Shaping a minibinder for uracil-DNA glycosylase

A leucine on a loop, surrounded by nonpolar binder side chains, is the most distinctive residue of this site on uracil-DNA glycosylase from Mycolicibacterium gilvum, an enzyme that removes uracil from DNA. Every structure and binding outcome here is computed rather than measured.

Target sequence: MNARPLSELVDDGWAAALAPVESQVAQMGEFLRAELAAGHRYLPAGPNILRAFTFPLEKVRVLIVGQDPYPTPGHAVGLSFSVAPDVRPLPRSLDNIFKEYRADLGHPAPSNGDLTPWCEQGVMLLNRVLTVRPGTPASHRGKGWEAVTECAIRALVARRQPMVAVLWGRDASTLKPMLEDTAVIESPHPSPLSASRGFFGSKPFSRANELLAQRGAEPVDWRLP

Starting binder, 63 residues in four helices: MSDDDEFAARLRRMYRRLDGSGEYQAWLAFKPDYDPEKLLEIFEDFLDAIADSPLFDAYEADA

Predicted complex (target, then binder):
Amino acid sequence: MNARPLSELVDDGWAAALAPVESQVAQMGEFLRAELAAGHRYLPAGPNILRAFTFPLEKVRVLIVGQDPYPTPGHAVGLSFSVAPDVRPLPRSLDNIFKEYRADLGHPAPSNGDLTPWCEQGVMLLNRVLTVRPGTPASHRGKGWEAVTECAIRALVARRQPMVAVLWGRDASTLKPMLEDTAVIESPHPSPLSASRGFFGSKPFSRANELLAQRGAEPVDWRLP
Amino acid sequence: MSDDDEFAARLRRMYRRLDGSGEYQAWLAFKPDYDPEKLLEIFEDFLDAIADSPLFDAYEADA
Repeated sequence: MNARPLSELVDDGWAAALAPVESQVAQMGEFLRAELAAGHRYLPAGPNILRAFTFPLEKVRVLIVGQDPYPTPGHAVGLSFSVAPDVRPLPRSLDNIFKEYRADLGHPAPSNGDLTPWCEQGVMLLNRVLTVRPGTPASHRGKGWEAVTECAIRALVARRQPMVAVLWGRDASTLKPMLEDTAVIESPHPSPLSASRGFFGSKPFSRANELLAQRGAEPVDWRLP
Repeated sequence: MSDDDEFAARLRRMYRRLDGSGEYQAWLAFKPDYDPEKLLEIFEDFLDAIADSPLFDAYEADA
């Protein structure tokens, strides 16, 4: 397949911001074609790989960083932690995110795991690595996506607009140096391993709005249907 | 046993089963700043990375 220019795949602001790494995106396309030629599949589906970048760069107010896509076929949709509305049961980390959502904000449990309404509110759900081999978590780590997503995070910081970065777990917390003076919320990961060790009670949603307000920005409406 | 001691014991049991697995070996190969004095922390980060996969469920069930 011929590489398509980023301006056809993502928001115009993101196409401009990612221009320095457009050759790396093309190289990841070559990597994925080689995976197919070797008899491997990848997730998410091709049209969803850059989905986080289809929302406006200038509207981002909260960054939530995931590690890589869900490796279970049918789960990954191109937005960290999010799944399609018909996915049941929810992935365990997402189920724990919703437990904290209820406790922190007092909203009813969401009816499904589609987090698109958060993205429409300016919450960027960005995995550091944008693809994965089905059934093999972390399998595309270190293959080149990190340069692309680092460029994205630095572009967010370079806007010098109010933003809160939510960093779940130690691997995500290694991003702090590139976030400069961006407001940060850190906690253990929402995974079934770590959630009871400090993710529950961390109140990331209300704390993000407090930090946004301190910086003169509008709060996020976190409600999910 | 304290909650921290129980957690550490659980991590060691899972580590014994995962040490040498292809997935964990790949995780370690990407960590060029690997500090062997932080082995359990590195392993905990790995478990968070795989926590929403059938791999985690299989290892948790046998712990």

That leucine is the target's Leu193. The site also offers prolines for packing and the positive charges of Arg92, Arg141, Arg170 and Arg197. All substitutions are in the binder, and each candidate is made from and compared with the current lead, initially the starting design.

Q: Binder Phe30 rests on target Arg141 and Gly142, and Ser53 on target Pro71 and Pro137, while Tyr34 and Tyr59 make no lasting contact. Would phenylalanine 30 to leucine, tyrosine 34 to proline, serine 53 to glutamine and tyrosine 59 to phenylalanine make the binder better?

A: Probably not; the prediction looks worse. No reliable bound arrangement emerges, so the loss cannot be traced to any one substitution.

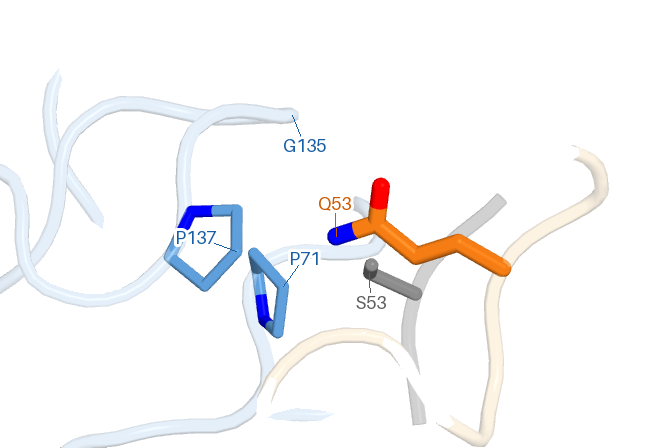
Serine 53 to glutamine, with the old side chain gray, the new one orange, and target Pro71, Gly135 and Pro137 blue. The close-ups each come from a single predicted structure, whose polar contacts are dashed; the description keeps to bonds found in a majority of the models.

Q: Leu47, in the binder's third helix, lies against target Leu193. Is the leucine 47 to alanine variant a weaker or stronger partner?

A: Weaker, the prediction suggests, and the binder can no longer be placed with confidence. Alanine is probably too short to maintain the hydrophobic packing around the target's leucine.

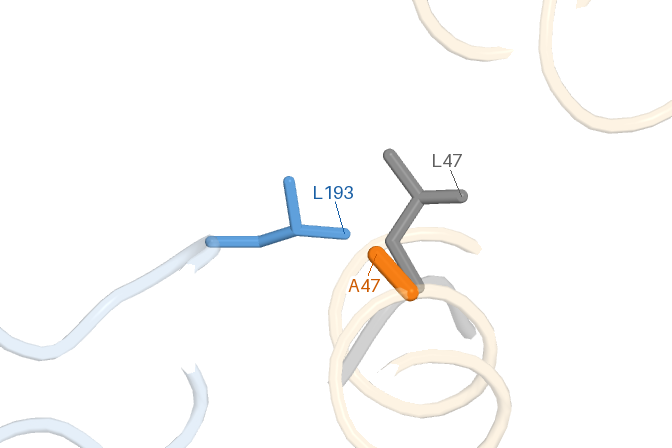
Leucine 47 to alanine, beside target Leu193.

Q: Binder Leu11 touches target Leu193, Trp27 covers target Ala138 and Arg141, and Ala51 meets target Ser191 and Pro192. Do leucine 11 to tyrosine, tryptophan 27 to lysine and alanine 51 to leucine rate as positive, negative or null for affinity?

A: Strongly negative, by prediction, with no dependable pose. Larger side chains may crowd the target's leucine loop, and lysine may repel its Arg141, but these effects are not separated.

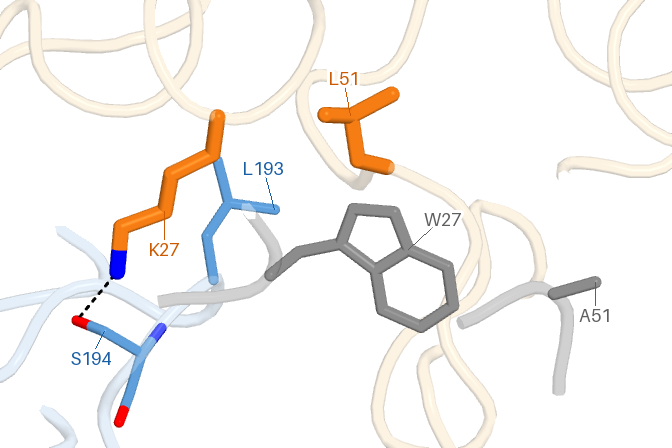
Tryptophan 27 to lysine and alanine 51 to leucine, with the old binder laid onto the new pose and target Leu193 and Ser194 drawn.

Q: Ser53, in the loop before the binder's fourth helix, touches target Pro71 and Pro137. Would serine 53 to threonine make the binder better?

A: Probably not; it is predicted to be worse, though with some doubt. Threonine keeps both proline contacts, while binder Trp27 shifts from target Ala138 to Asp171. A branched side chain may suit this loop less well, but the contacts give no clear explanation.

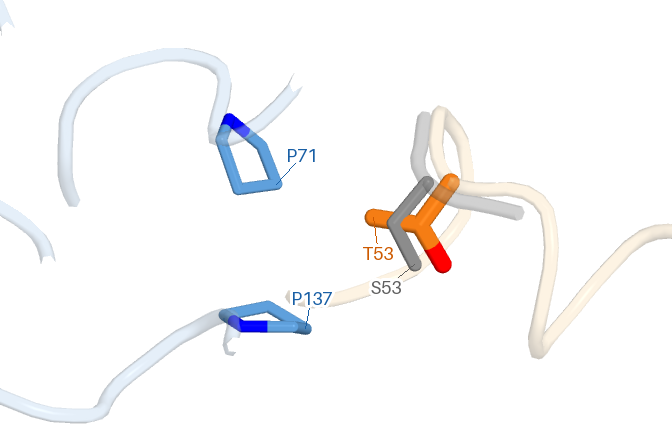
Serine 53 to threonine, with target Pro71 and Pro137.

Q: The backbone of Ala49, in the binder's third helix, hydrogen-bonds to target Gln67. Is the alanine 49 to asparagine variant a weaker or stronger partner?

A: Apparently neither, as modelled, so alanine stays. Asparagine only grazes target Gln67, Asp68, Pro137 and Ala138, and the hydrogen bond disappears. A new salt bridge from binder Glu41 to target Arg170 may help offset that loss.

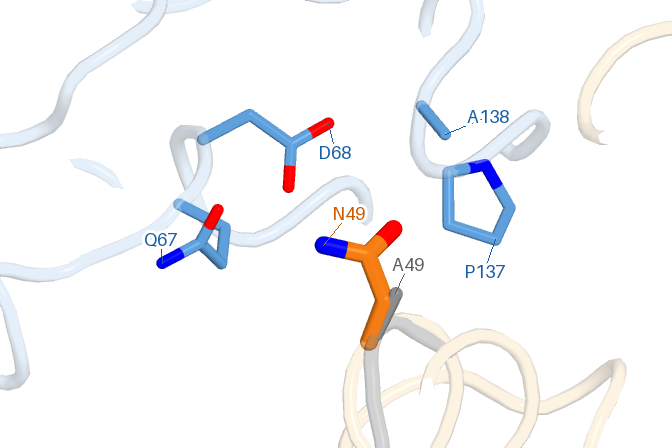
Alanine 49 to asparagine, among target Gln67, Asp68, Pro137 and Ala138.

Q: Binder Glu41, in the same helix, leans on target Arg170 and hydrogen-bonds to it through the backbone. How does glutamate 41 to aspartate rate for predicted affinity?

A: Null, most likely, and it is not kept. The shorter acid still touches the arginine, with a salt bridge replacing the hydrogen bond. Either acid seems to suit this positive neighbour, although some binder packing on target Pro71, Ser191 and Pro192 is lost.

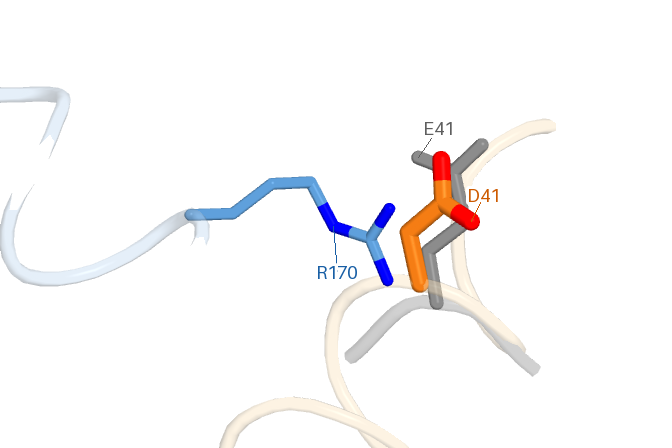
Glutamate 41 to aspartate, beside target Arg170.

Q: Binder Asp48 touches target His189 and hydrogen-bonds to target Ser191 and Ser194. Phe30 lies on target Arg141 and Gly142, and Ser53 on target Pro71 and Pro137. Would phenylalanine 30 to aspartate, aspartate 48 to serine and serine 53 to methionine improve the binder?

A: Probably not; the prediction looks unchanged, and the current lead stands. Asp30 has no stable partner and Ser48 merely brushes target Leu193. Met53, however, keeps both prolines and adds target Gly135, while binder Arg10 hydrogen-bonds to the backbone of target Leu193. Gains may balance losses, and in this combination the Asp48 hydrogen bonds appear dispensable.

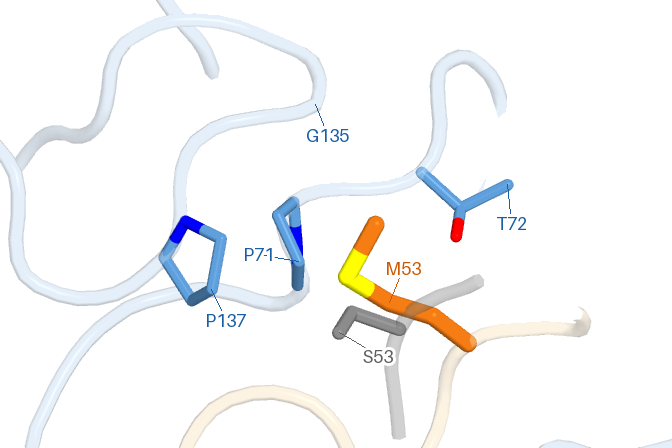
Serine 53 to methionine, with target Pro71, Thr72, Gly135 and Pro137.

Q: Binder Asp45 forms a salt bridge with target Arg170, and Asp48 bonds to target Ser191 and Ser194. Binder Asp52 nestles against target Tyr70 and Pro91, hydrogen-bonding to the target's Arg92 and Ser93 backbone and Ser93 side chain. Do aspartate 45 to tryptophan, aspartate 48 to asparagine and aspartate 52 to valine give a weaker or stronger partner?

A: Much weaker, it appears from the prediction, which finds no convincing complex. Removing these acids plausibly dismantles much of the polar interface, though no single substitution can be blamed.

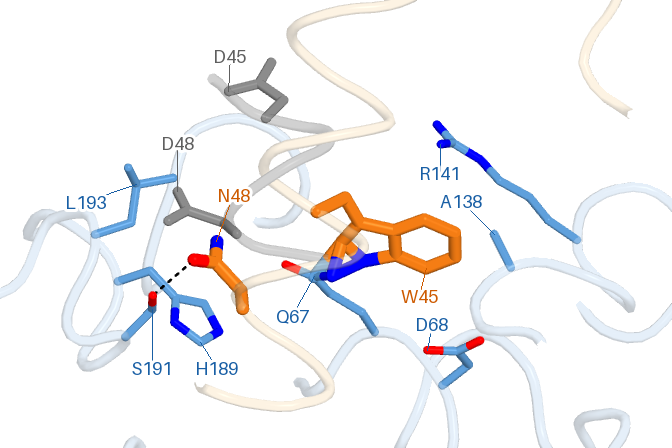
Aspartate 48 to asparagine and aspartate 45 to tryptophan, with target residues including Gln67, Arg141, His189 and Ser191.

Q: Binder Ala8 has no regular contact, Phe30 sits on target Arg141 and Gly142, and Phe56, in the fourth helix, covers target Pro192 and Leu193. How do alanine 8 to lysine, phenylalanine 30 to asparagine and phenylalanine 56 to tyrosine rate for predicted affinity?

A: Positive, most likely, and this candidate becomes the current lead. Lys8 finds no partner, while Asn30 touches target Arg141 and hydrogen-bonds to its backbone. Tyr56 preserves the ring's packing and also reaches target Arg92. Either new contact could contribute, but the credit belongs to the set.

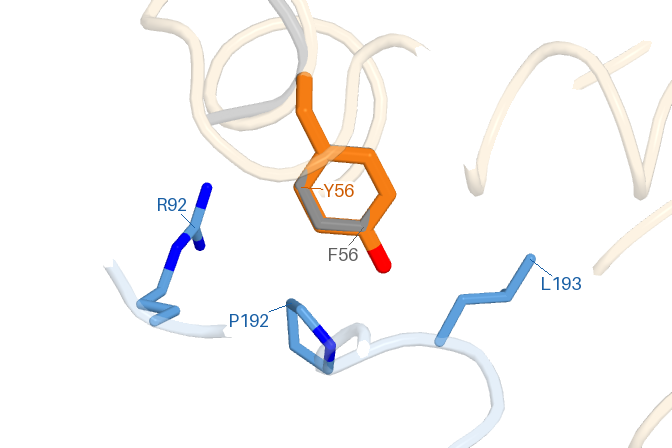
Phenylalanine 56 to tyrosine, with target Arg92, Pro192 and Leu193.

Q: Binder Tyr56 now spans target Arg92, Pro192 and Leu193. Would tyrosine 56 to leucine make the binder better?

A: Probably not; the computed result is far worse. Leucine retains only the arginine contact, and binder Trp27 comes away from target Ala138 and Arg141. A broad aromatic ring seems necessary here to reach the target's leucine loop, so hydrophobic character alone is probably insufficient.

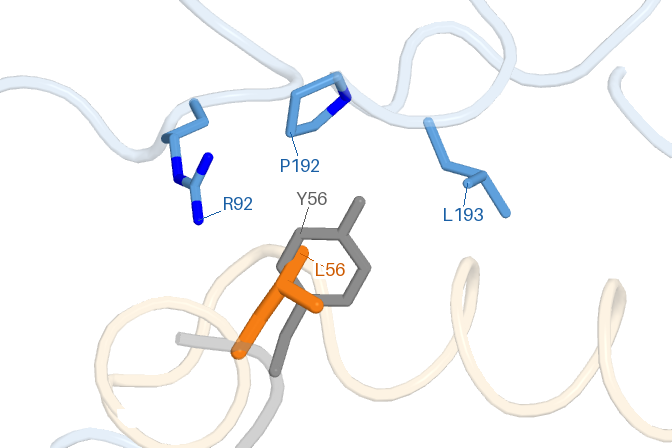
Tyrosine 56 to leucine, with target Arg92, Pro192 and Leu193.

Q: Binder Asp5 and Ala26 lack steady partners, while Ser53 meets target Pro71 and Pro137. Is the variant with aspartate 5 to glutamate, alanine 26 to arginine and serine 53 to threonine weaker or stronger?

A: Weaker, it appears in the model. Glu5 stays unpaired and Arg26 reaches target Thr136, but binder Thr53 and Leu55 both lose target Pro137, and binder Asn30 loses its hydrogen bond. Threonine is a plausible cause, though it is not isolated here.

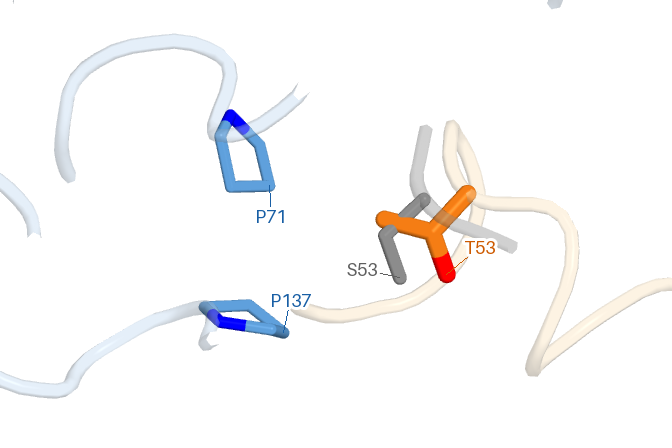
Serine 53 to threonine, near target Pro71 and Pro137.

Q: Asp52, in a binder loop, holds its hydrogen bonds to target Arg92 and Ser93. Does aspartate 52 to glutamine rate as positive, negative or null for predicted affinity?

A: Strongly negative, most likely, and no trustworthy pose remains. A short, charged carboxylate is well suited to accepting hydrogen bonds from neighbouring backbone amides and a serine hydroxyl. Glutamine, longer and neutral, probably cannot reproduce that fit.

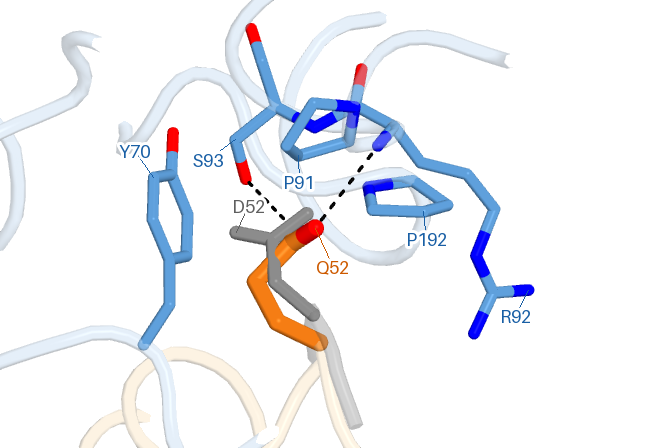
Aspartate 52 to glutamine, with target Tyr70, Pro91, Arg92, Ser93 and Pro192.

Q: Binder Glu60 forms a salt bridge with target Arg92, whereas binder Ala26, Tyr34 and Ala58 have no persistent contacts. Would alanine 26 to arginine, tyrosine 34 to proline, alanine 58 to glutamate and glutamate 60 to alanine make the binder better?

A: Probably, yes; the prediction improves, making this the current lead. Arg26 skims target Thr136 and Ser139, the other new residues stay unengaged, and the backbone of binder Ser53 gains a hydrogen bond to target Arg92. The lost salt bridge seems expendable. Proline might stiffen its loop, but the contacts do not identify which substitution helps.

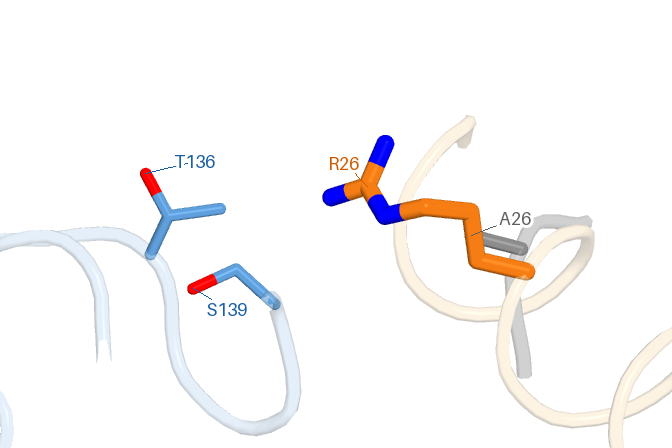
Alanine 26 to arginine, near target Thr136 and Ser139.

Q: Leu18, in the binder's first helix, makes no sustained contact with the target. Is the leucine 18 to alanine variant a weaker or stronger partner?

A: Stronger, the prediction suggests, and it becomes the current lead. Alanine makes no contact either, and binder Asn30 loses its hydrogen bond to target Arg141. The contacts do not explain the gain; a change in how the binder's helices settle together is one possibility.

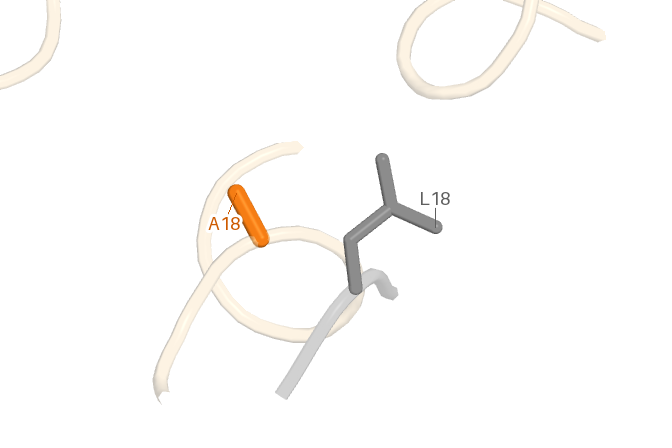
Leucine 18 to alanine, with no target residue near enough to draw.

Q: Binder Ser53 still rests on target Pro71 and Pro137. How does serine 53 to threonine, alone in this newer background, rate for predicted affinity?

A: Negative, most likely. Threonine touches both prolines and its backbone bonds to target Arg92, but binder Leu55 leaves target Pro137 and binder Lys31 loses its salt bridge with target Asp171. Since the larger methionine is tolerated in an earlier combination, branching next to the backbone is a likelier problem than size.

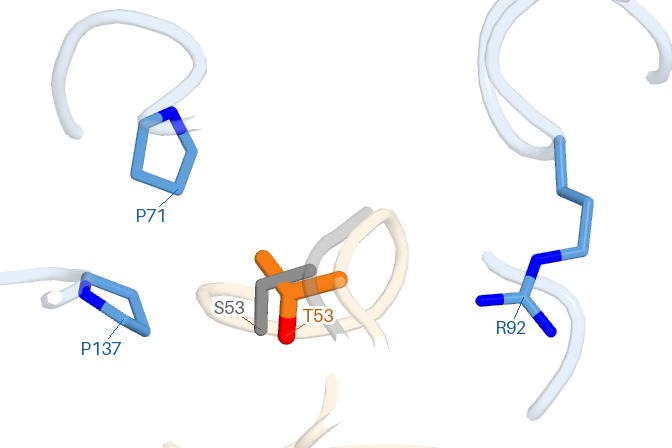
Serine 53 to threonine, with target Pro71, Arg92 and Pro137.

Q: Leu39 and Phe43, in the binder's third helix, have no consistent target contact, while Ser53 touches the same target prolines. Would leucine 39 to glutamate, phenylalanine 43 to valine and serine 53 to threonine make the binder better?

A: Probably not; it looks worse as modelled. Thr53 keeps the prolines and bonds through its backbone to target Arg92, yet binder Leu55 again loses target Pro137. Binder Glu39 and Val43 remain off the interface, where they may weaken the binder's own hydrophobic packing.

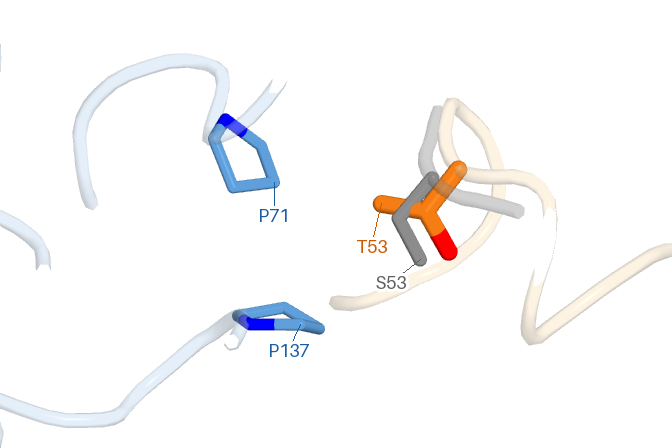
Serine 53 to threonine, alongside target Pro71 and Pro137.

Q: Binder Tyr15 in the first helix, Gly20 in the following loop and Phe43 all lack stable target contacts. Do tyrosine 15 to lysine, glycine 20 to alanine and phenylalanine 43 to valine give a weaker or stronger partner?

A: Weaker, by prediction. None of the new residues engages the target. Hydrogen bonds appear elsewhere, but binder Lys31 loses its salt bridge with target Asp171 and binder Asp45 its packing against target Arg170. Replacing aromatic rings and a flexible glycine may disturb the fold that positions the interface.

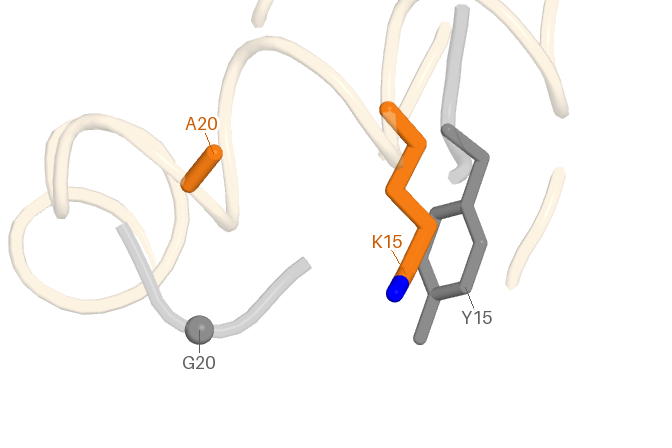
Tyrosine 15 to lysine and glycine 20 to alanine, with no target residue near enough to draw.

The best design overall is the candidate that introduces leucine 18 to alanine. It also carries forward binder Lys8, Arg26, Asn30, Pro34, Tyr56, Glu58 and Ala60. It is predicted to be far better than the start, with moderate confidence in its interface.

Final sequence: MSDDDEFKARLRRMYRRADGSGEYQRWLANKPDPDPEKLLEIFEDFLDAIADSPLYDEYAADA

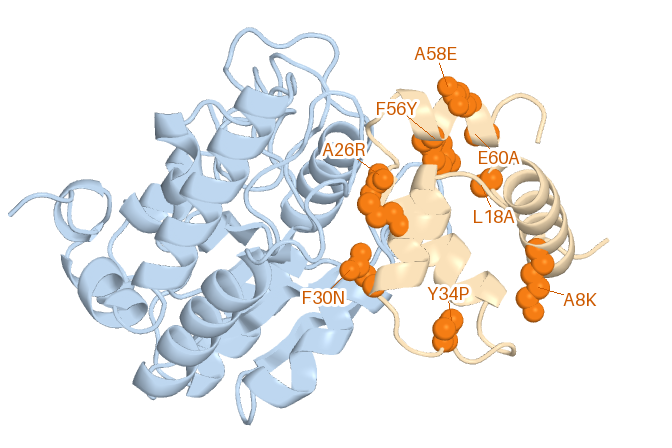
The whole final complex, with the target pale blue, the binder pale orange, and side chains that differ from the start as orange spheres.

For this target, the predictions favor a hydrophobic cradle around its Leu193, built from binder Phe7, Leu11, Leu47 and an aromatic ring at position 56, with the small Ala51 nearby. They also favor aspartate at binder position 52, bonded to target Arg92 and Ser93, and serine at 53 against target Pro71 and Pro137. The best model keeps acids at binder positions 41, 44 and 45 facing target Arg170, and binder Trp27 over target Arg141, though their individual importance is less certain. Binder positions 30, 48, 49 and 60 appear more forgiving.

The predictions argue against shrinking binder Leu47 to alanine, trading the ring at 56 for leucine, replacing Asp52 with a neutral side chain, or placing threonine at 53. Positions away from the target deserve attention too, since substitutions there can move predicted binding in either direction.